The target is p53 and DNA damage-regulated protein 1.

Target sequence: MRSGSRNGDPGVARQPQELVGGMLSPEAERVLRYLVEVEELAEEVLADQRQIVDLDTKRNQNREGLRALQKDLSLSEDVMVCFGNMFIKMPHPETKEMIEKDQDHLDKEIEKLRKQLKVKVNRLFEAQGKPELKGFNLNPLNQDELKALKVILKG

Starting binder: VLARLKKLLEKFKEAEDDDDESPRRQSFRIRMALAMMVLVEVIRNAISEIKSAGSDEEKKRKKALAKKAIVALVKLAKRHFETWTEIRKMLQ

All structures and binding outcomes here are computed predictions, with no experimental measurement behind them.

A first look at P23N, R24M, L34Y and R79L together predicts much weaker binding than for the starting design, our baseline. The mutant cannot be placed reliably on the target. In the baseline, binder Leu34 sits among target Val31, Tyr34, Leu35, Pro131 and Leu133, Arg79 forms salt bridges with target Glu39 and Glu43, and Arg24 leans on target Phe125. Crowding the pocket and losing the charge pairs are both plausible causes, but they cannot be separated.

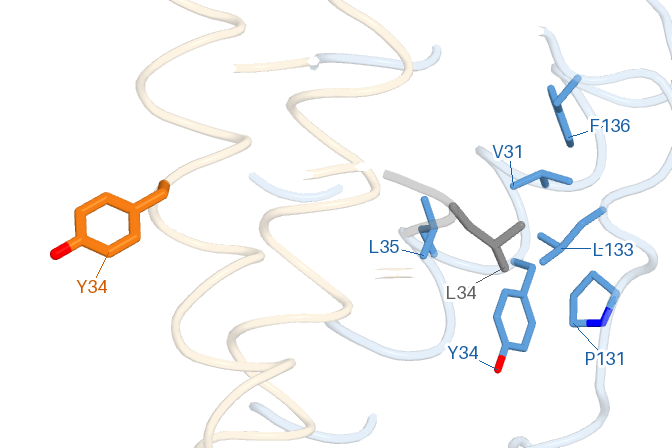
L34Y, overlaid on the baseline pose among target Val31, Tyr34, Leu35 and Leu133, with the old side chain gray, the new one orange and target residues blue. In every panel, a dashed line is a polar contact in that particular model; the discussion ignores those that don't recur across predictions.

Bearing the V42N substitution, the binder is expected to bind far less strongly. Val42, in its second helix, rests against target Met23 and Leu24, whereas the mutant finds no convincing fit. An amide probably sheds water there without gaining hydrogen bonds in return.

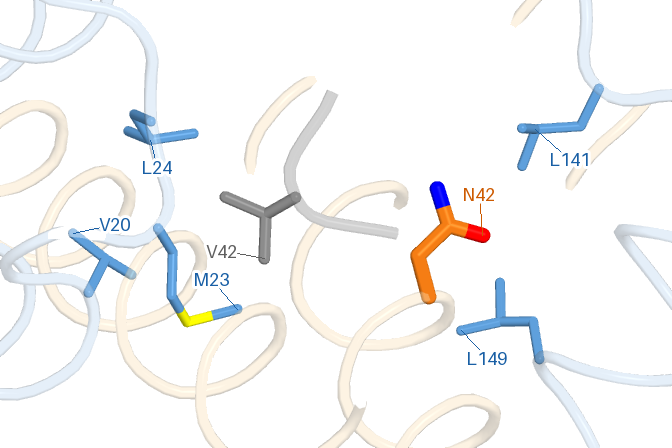
V42N, overlaid on the baseline pose near target Val20, Met23 and Leu24.

The L2V, I43P, A72V, I87V mutant's modelled affinity is lower than the baseline's. Val2 and Val72 actually reach more of the target, but Val87 loses target Ala42 while keeping Leu46. Pro43 still meets target Leu141 and Leu149, though proline may strain the second helix. No one substitution can be blamed.

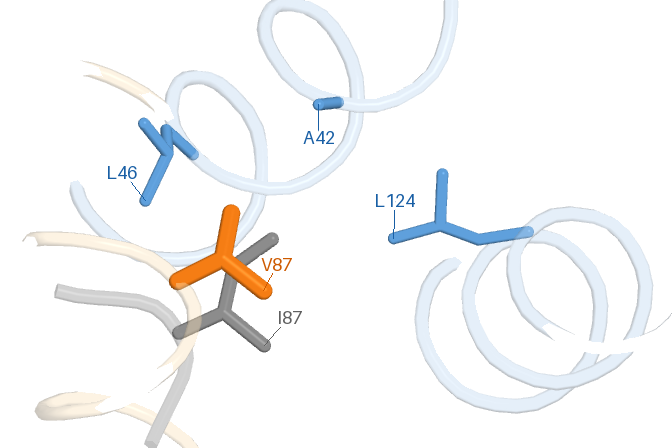
I87V beside target Ala42, Leu46 and Leu124.

Per the model, binding after E41H, N45P, R79D and L91K moves sharply downward, leaving no dependable complex. Originally, Glu41 contacts target Leu24, and Leu91 contacts target Phe125. Likely liabilities include another proline within a helix and an aspartate facing the two target glutamates that Arg79 pairs with.

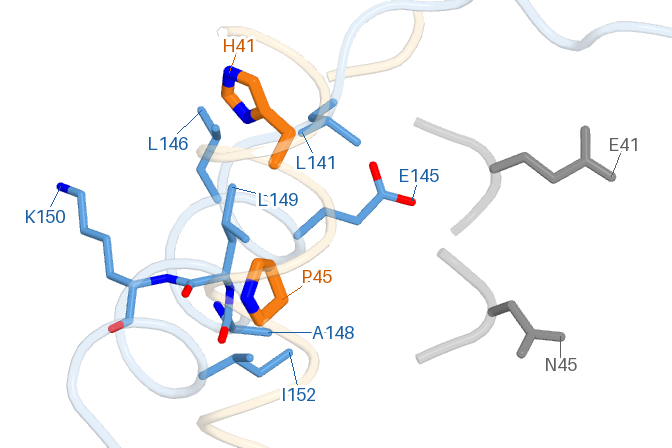
E41H and N45P, overlaid on the baseline pose, with target Leu141, Glu145 and Leu149.

Grafting R44H, A69I, A72Q and L73N onto the baseline loosens its predicted grip. Arg44 hydrogen-bonds to the backbone of target Asn139 and Pro140, lies against Leu141 and forms a salt bridge with Glu145; the shorter histidine manages only a hydrogen bond to Glu145. Binder positions 72 and 73 also let go of target Pro16, so the cost may be shared.

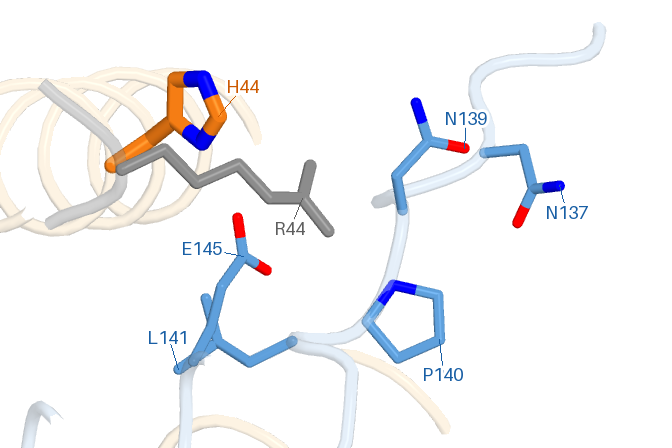
R44H beside target Asn139, Pro140, Leu141 and Glu145.

A quick check of A72P predicts a large loss of binding. The proline keeps alanine's contact with target Pro16 and adds Leu19, so the local contacts do not explain it. Lacking a backbone amide hydrogen, proline may distort the third helix, where Thr83 stops packing against target Glu39.

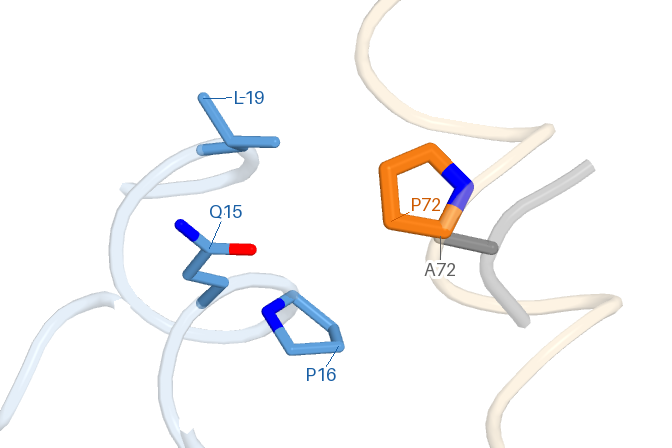
A72P beside target Gln15, Pro16 and Leu19.

With R44L alone, the binder is computed to bind much more weakly, and its placement becomes uncertain. Leucine can reproduce neither arginine's hydrogen bonds to the target loop nor its salt bridge with target Glu145. That suggests the polar tip is what matters, consistent with the milder loss in the histidine-containing mutant.

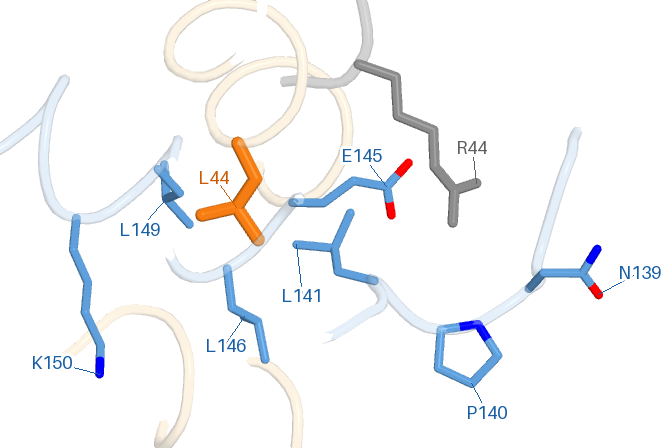
R44L, overlaid on the baseline pose near target Asn139, Pro140 and Glu145.

For the I30H, V40Y, T83I, W84D mutant, predicted affinity is far below the baseline's, and no trustworthy arrangement emerges. Among the changes, isoleucine removes the hydroxyl with which Thr83 can hydrogen-bond to target Glu39, and aspartate puts a charge where Trp84 meets target Phe125. Either could hurt, as could the two substitutions in the second helix.

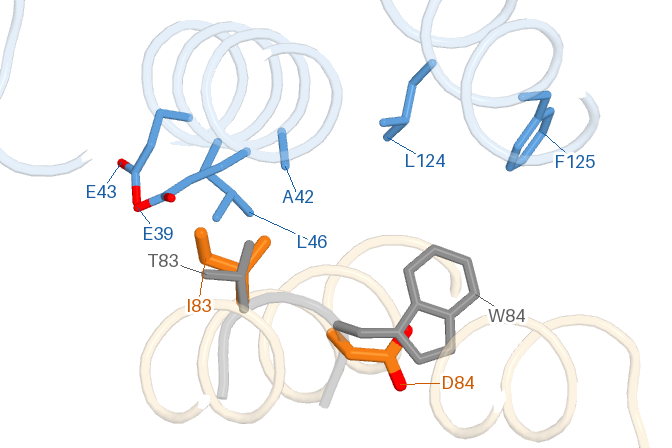
T83I and W84D with target Glu39, Leu46 and Phe125.

In the model, binding after K67V falls steeply. Lys67 lies against target Leu153, and the mutant has no well-defined binding mode. Valine is shorter and less comfortable in a helix, which may contribute, though this contact alone hardly explains so large an effect.

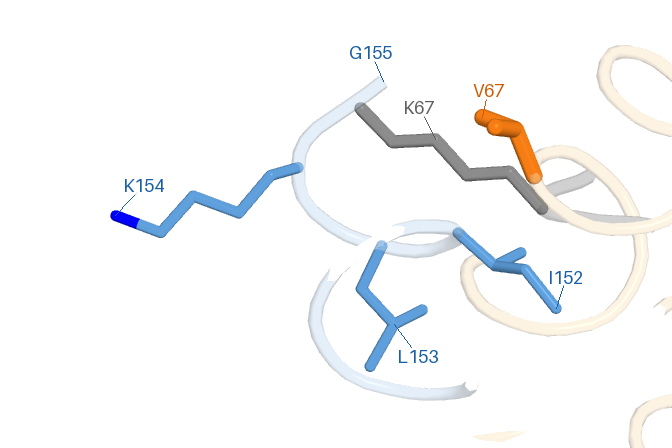
K67V, overlaid on the baseline pose near target Ile152, Leu153 and Lys154.

Putting P23L, R24I, L34D and L91V into the baseline greatly weakens its modelled hold, and no credible complex results. My main suspect is Asp34, which would bury a carboxylate in the hydrophobic pocket around target Val31, Leu35 and Leu133. However, Arg24 and Leu91, both partners of target Phe125, are replaced at the same time.

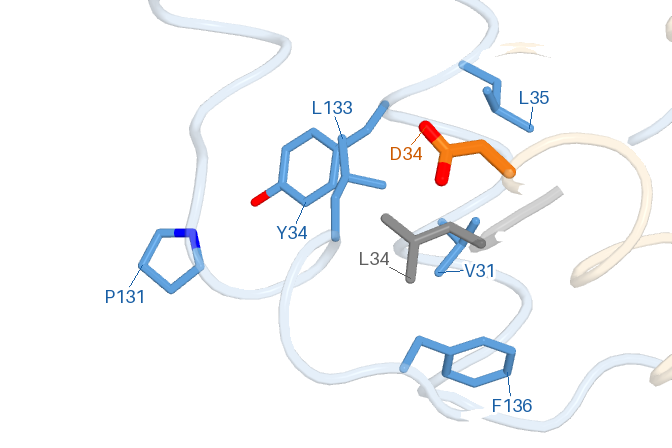
L34D among target Val31, Tyr34, Leu35, Pro131 and Leu133.

On a quick pass, A69D is predicted to hurt binding. Ala69 touches target Leu19; aspartate instead contacts Val20 and hydrogen-bonds to the Gly21 backbone. Meanwhile binder Leu76 loses target Pro16 and Glu39. The new hydrogen bond apparently cannot pay for the lost packing and a charge beside nonpolar side chains.

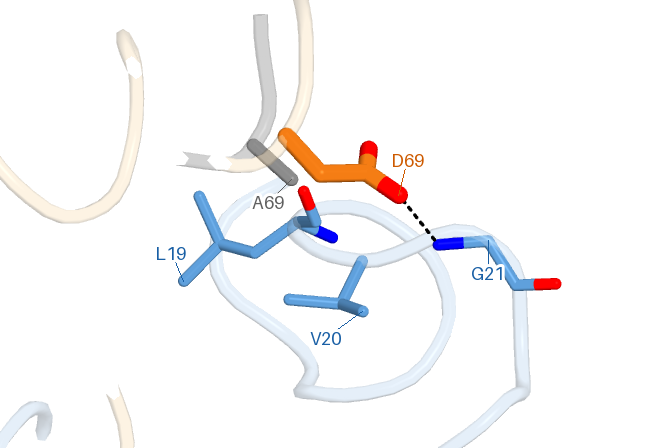
A69D beside target Leu19, Val20 and Gly21.

Carrying E21D, S27R, W84I and M90L, the binder is expected to bind less strongly. Position 21 stays off the interface, and Arg27 makes firmer contact with target Gln128. But Ile84 gives up tryptophan's contact with target Phe125, and Leu90 keeps target Gln49 while losing Val45. Reduced hydrophobic reach is a reasonable reading.

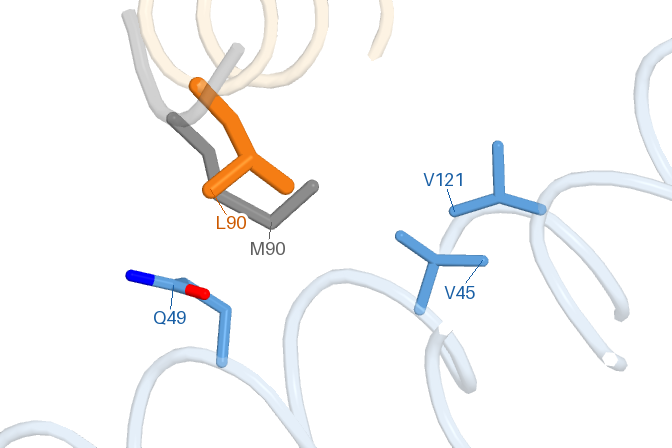
M90L near target Val45, Gln49 and Val121.

The H80F mutant's computed affinity is much lower than the baseline's. His80 only grazes target Leu35, Val38 and Glu39. Phenylalanine presses against Leu35 and Glu39, but the binder shifts, separating Leu76 from target Glu39 and Trp84 from target Phe125. In this background, the larger ring seems to gain local contact at the expense of the overall fit.

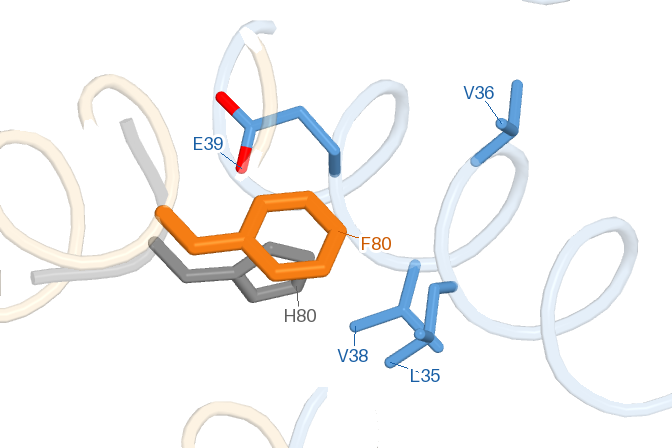
H80F beside target Leu35, Val38 and Glu39.

According to the model, binding after P23T drops a long way, with no reliable docking. Pro23 has no persistent target partner, so contacts offer no explanation. It may help set the beginning of the second helix.

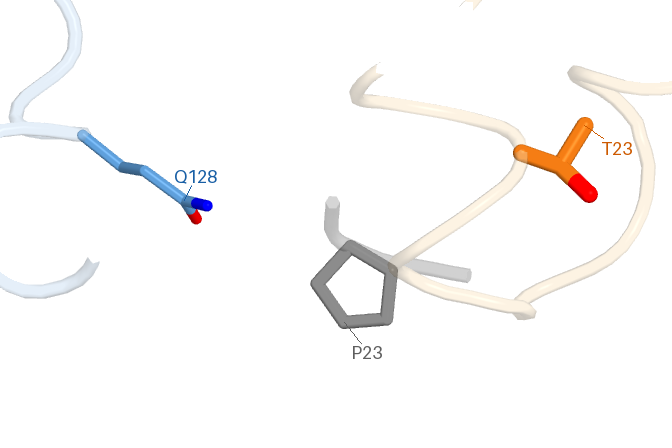
P23T, overlaid on the baseline pose near target Gln128.

Grafting V40Q onto the baseline improves its predicted grip. Val40 merely brushes target Asn137 and Leu141, whereas glutamine settles against Leu141. Elsewhere, binder Leu2 gains target Leu153, and Leu34 loses target Pro131. A longer, flexible side chain with a polar end probably suits this target loop. V40Q is carried forward in the new baseline.

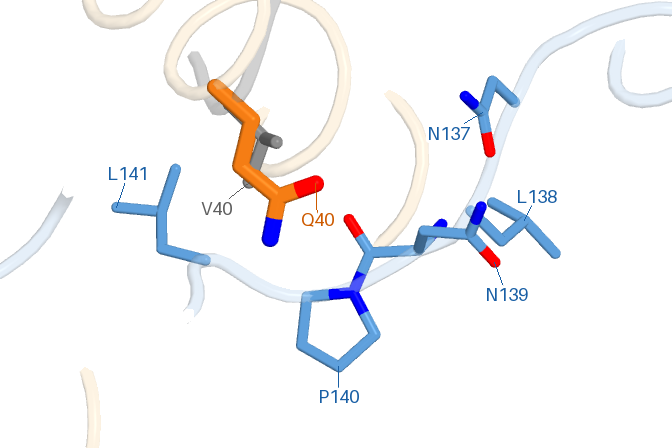
V40Q beside target Asn137, Pro140 and Leu141.

A look at S27R, R31D, I43A and H80F together predicts stronger binding than for the V40Q baseline. Ser27 there hydrogen-bonds to the backbone of target Gln128; arginine keeps that bond, adds one to the Phe125 backbone and lies along Phe125, Gln128 and Gly129. Asp31 gives up Arg31's contact with target Val38 but hydrogen-bonds to target Tyr34 and the Gly129 backbone. Phe80 loses histidine's hydrogen bond to the target Leu35 backbone and picks up Val38, while Ala43 retains target Leu141 but loses Leu149.

Since H80F alone fares badly and S27R appears in an earlier losing mutant, context seems to matter. Perhaps shortening residue 31 makes room for the phenyl ring near target Val38, but no mutant isolates this. All four substitutions are kept.

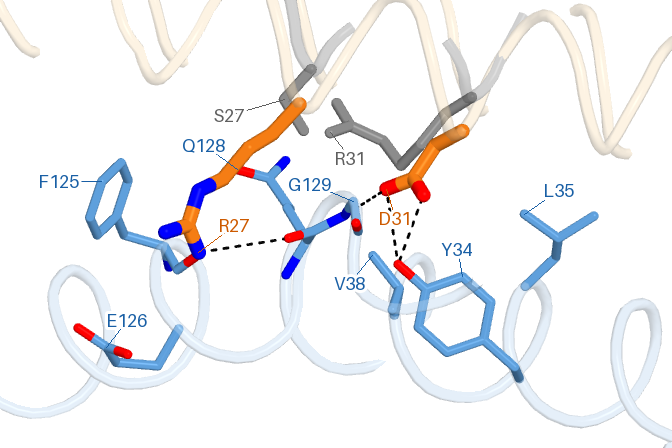
R31D and S27R with target Tyr34, Phe125, Gln128 and Gly129.

The best design therefore carries S27R, R31D, V40Q, I43A and H80F. Its interface is modelled with confidence, and it is predicted to bind far better than the starting design.

Final binder: VLARLKKLLEKFKEAEDDDDESPRRQRFRIDMALAMMVLQEVARNAISEIKSAGSDEEKKRKKALAKKAIVALVKLAKRFFETWTEIRKMLQ

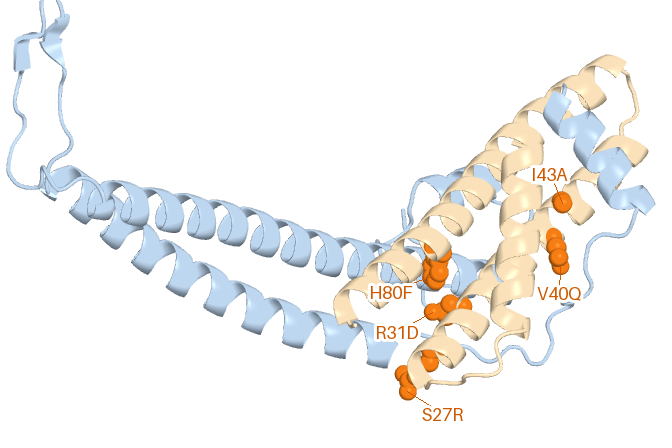
The final complex, with the target pale blue, the binder pale orange and the side chains that differ from the start as orange spheres.

The predictions favor a binder whose second and third helices present a hydrophobic face with well-placed polar anchors. On the second helix, that means Leu34, Met37 and Val38 around target Val31, and a nonpolar Val42 against target Met23 and Leu24. Single substitutions support Gln40 against target Leu141, and Arg44 for its bonds to the target's loop backbone and Glu145. Arg27 and Asp31 add hydrogen bonds around target Phe125, Gly129 and Tyr34, but are supported only as a set with Ala43 and Phe80.

On the third helix, the favored design keeps the long Lys67 on target Leu153, small alanines at 69 and 72, and Arg79 and Thr83 facing the acidic patch at target Glu39. Ile87 and Met90 supply hydrophobic reach toward target Val45, though the evidence for positions 79, 83, 87 and 90 comes only from combined substitutions. The predictions argue against new prolines within helices, replacing the binder's Pro23, putting short polar or charged groups on hydrophobic patches, and adding bulk at position 80 on its own.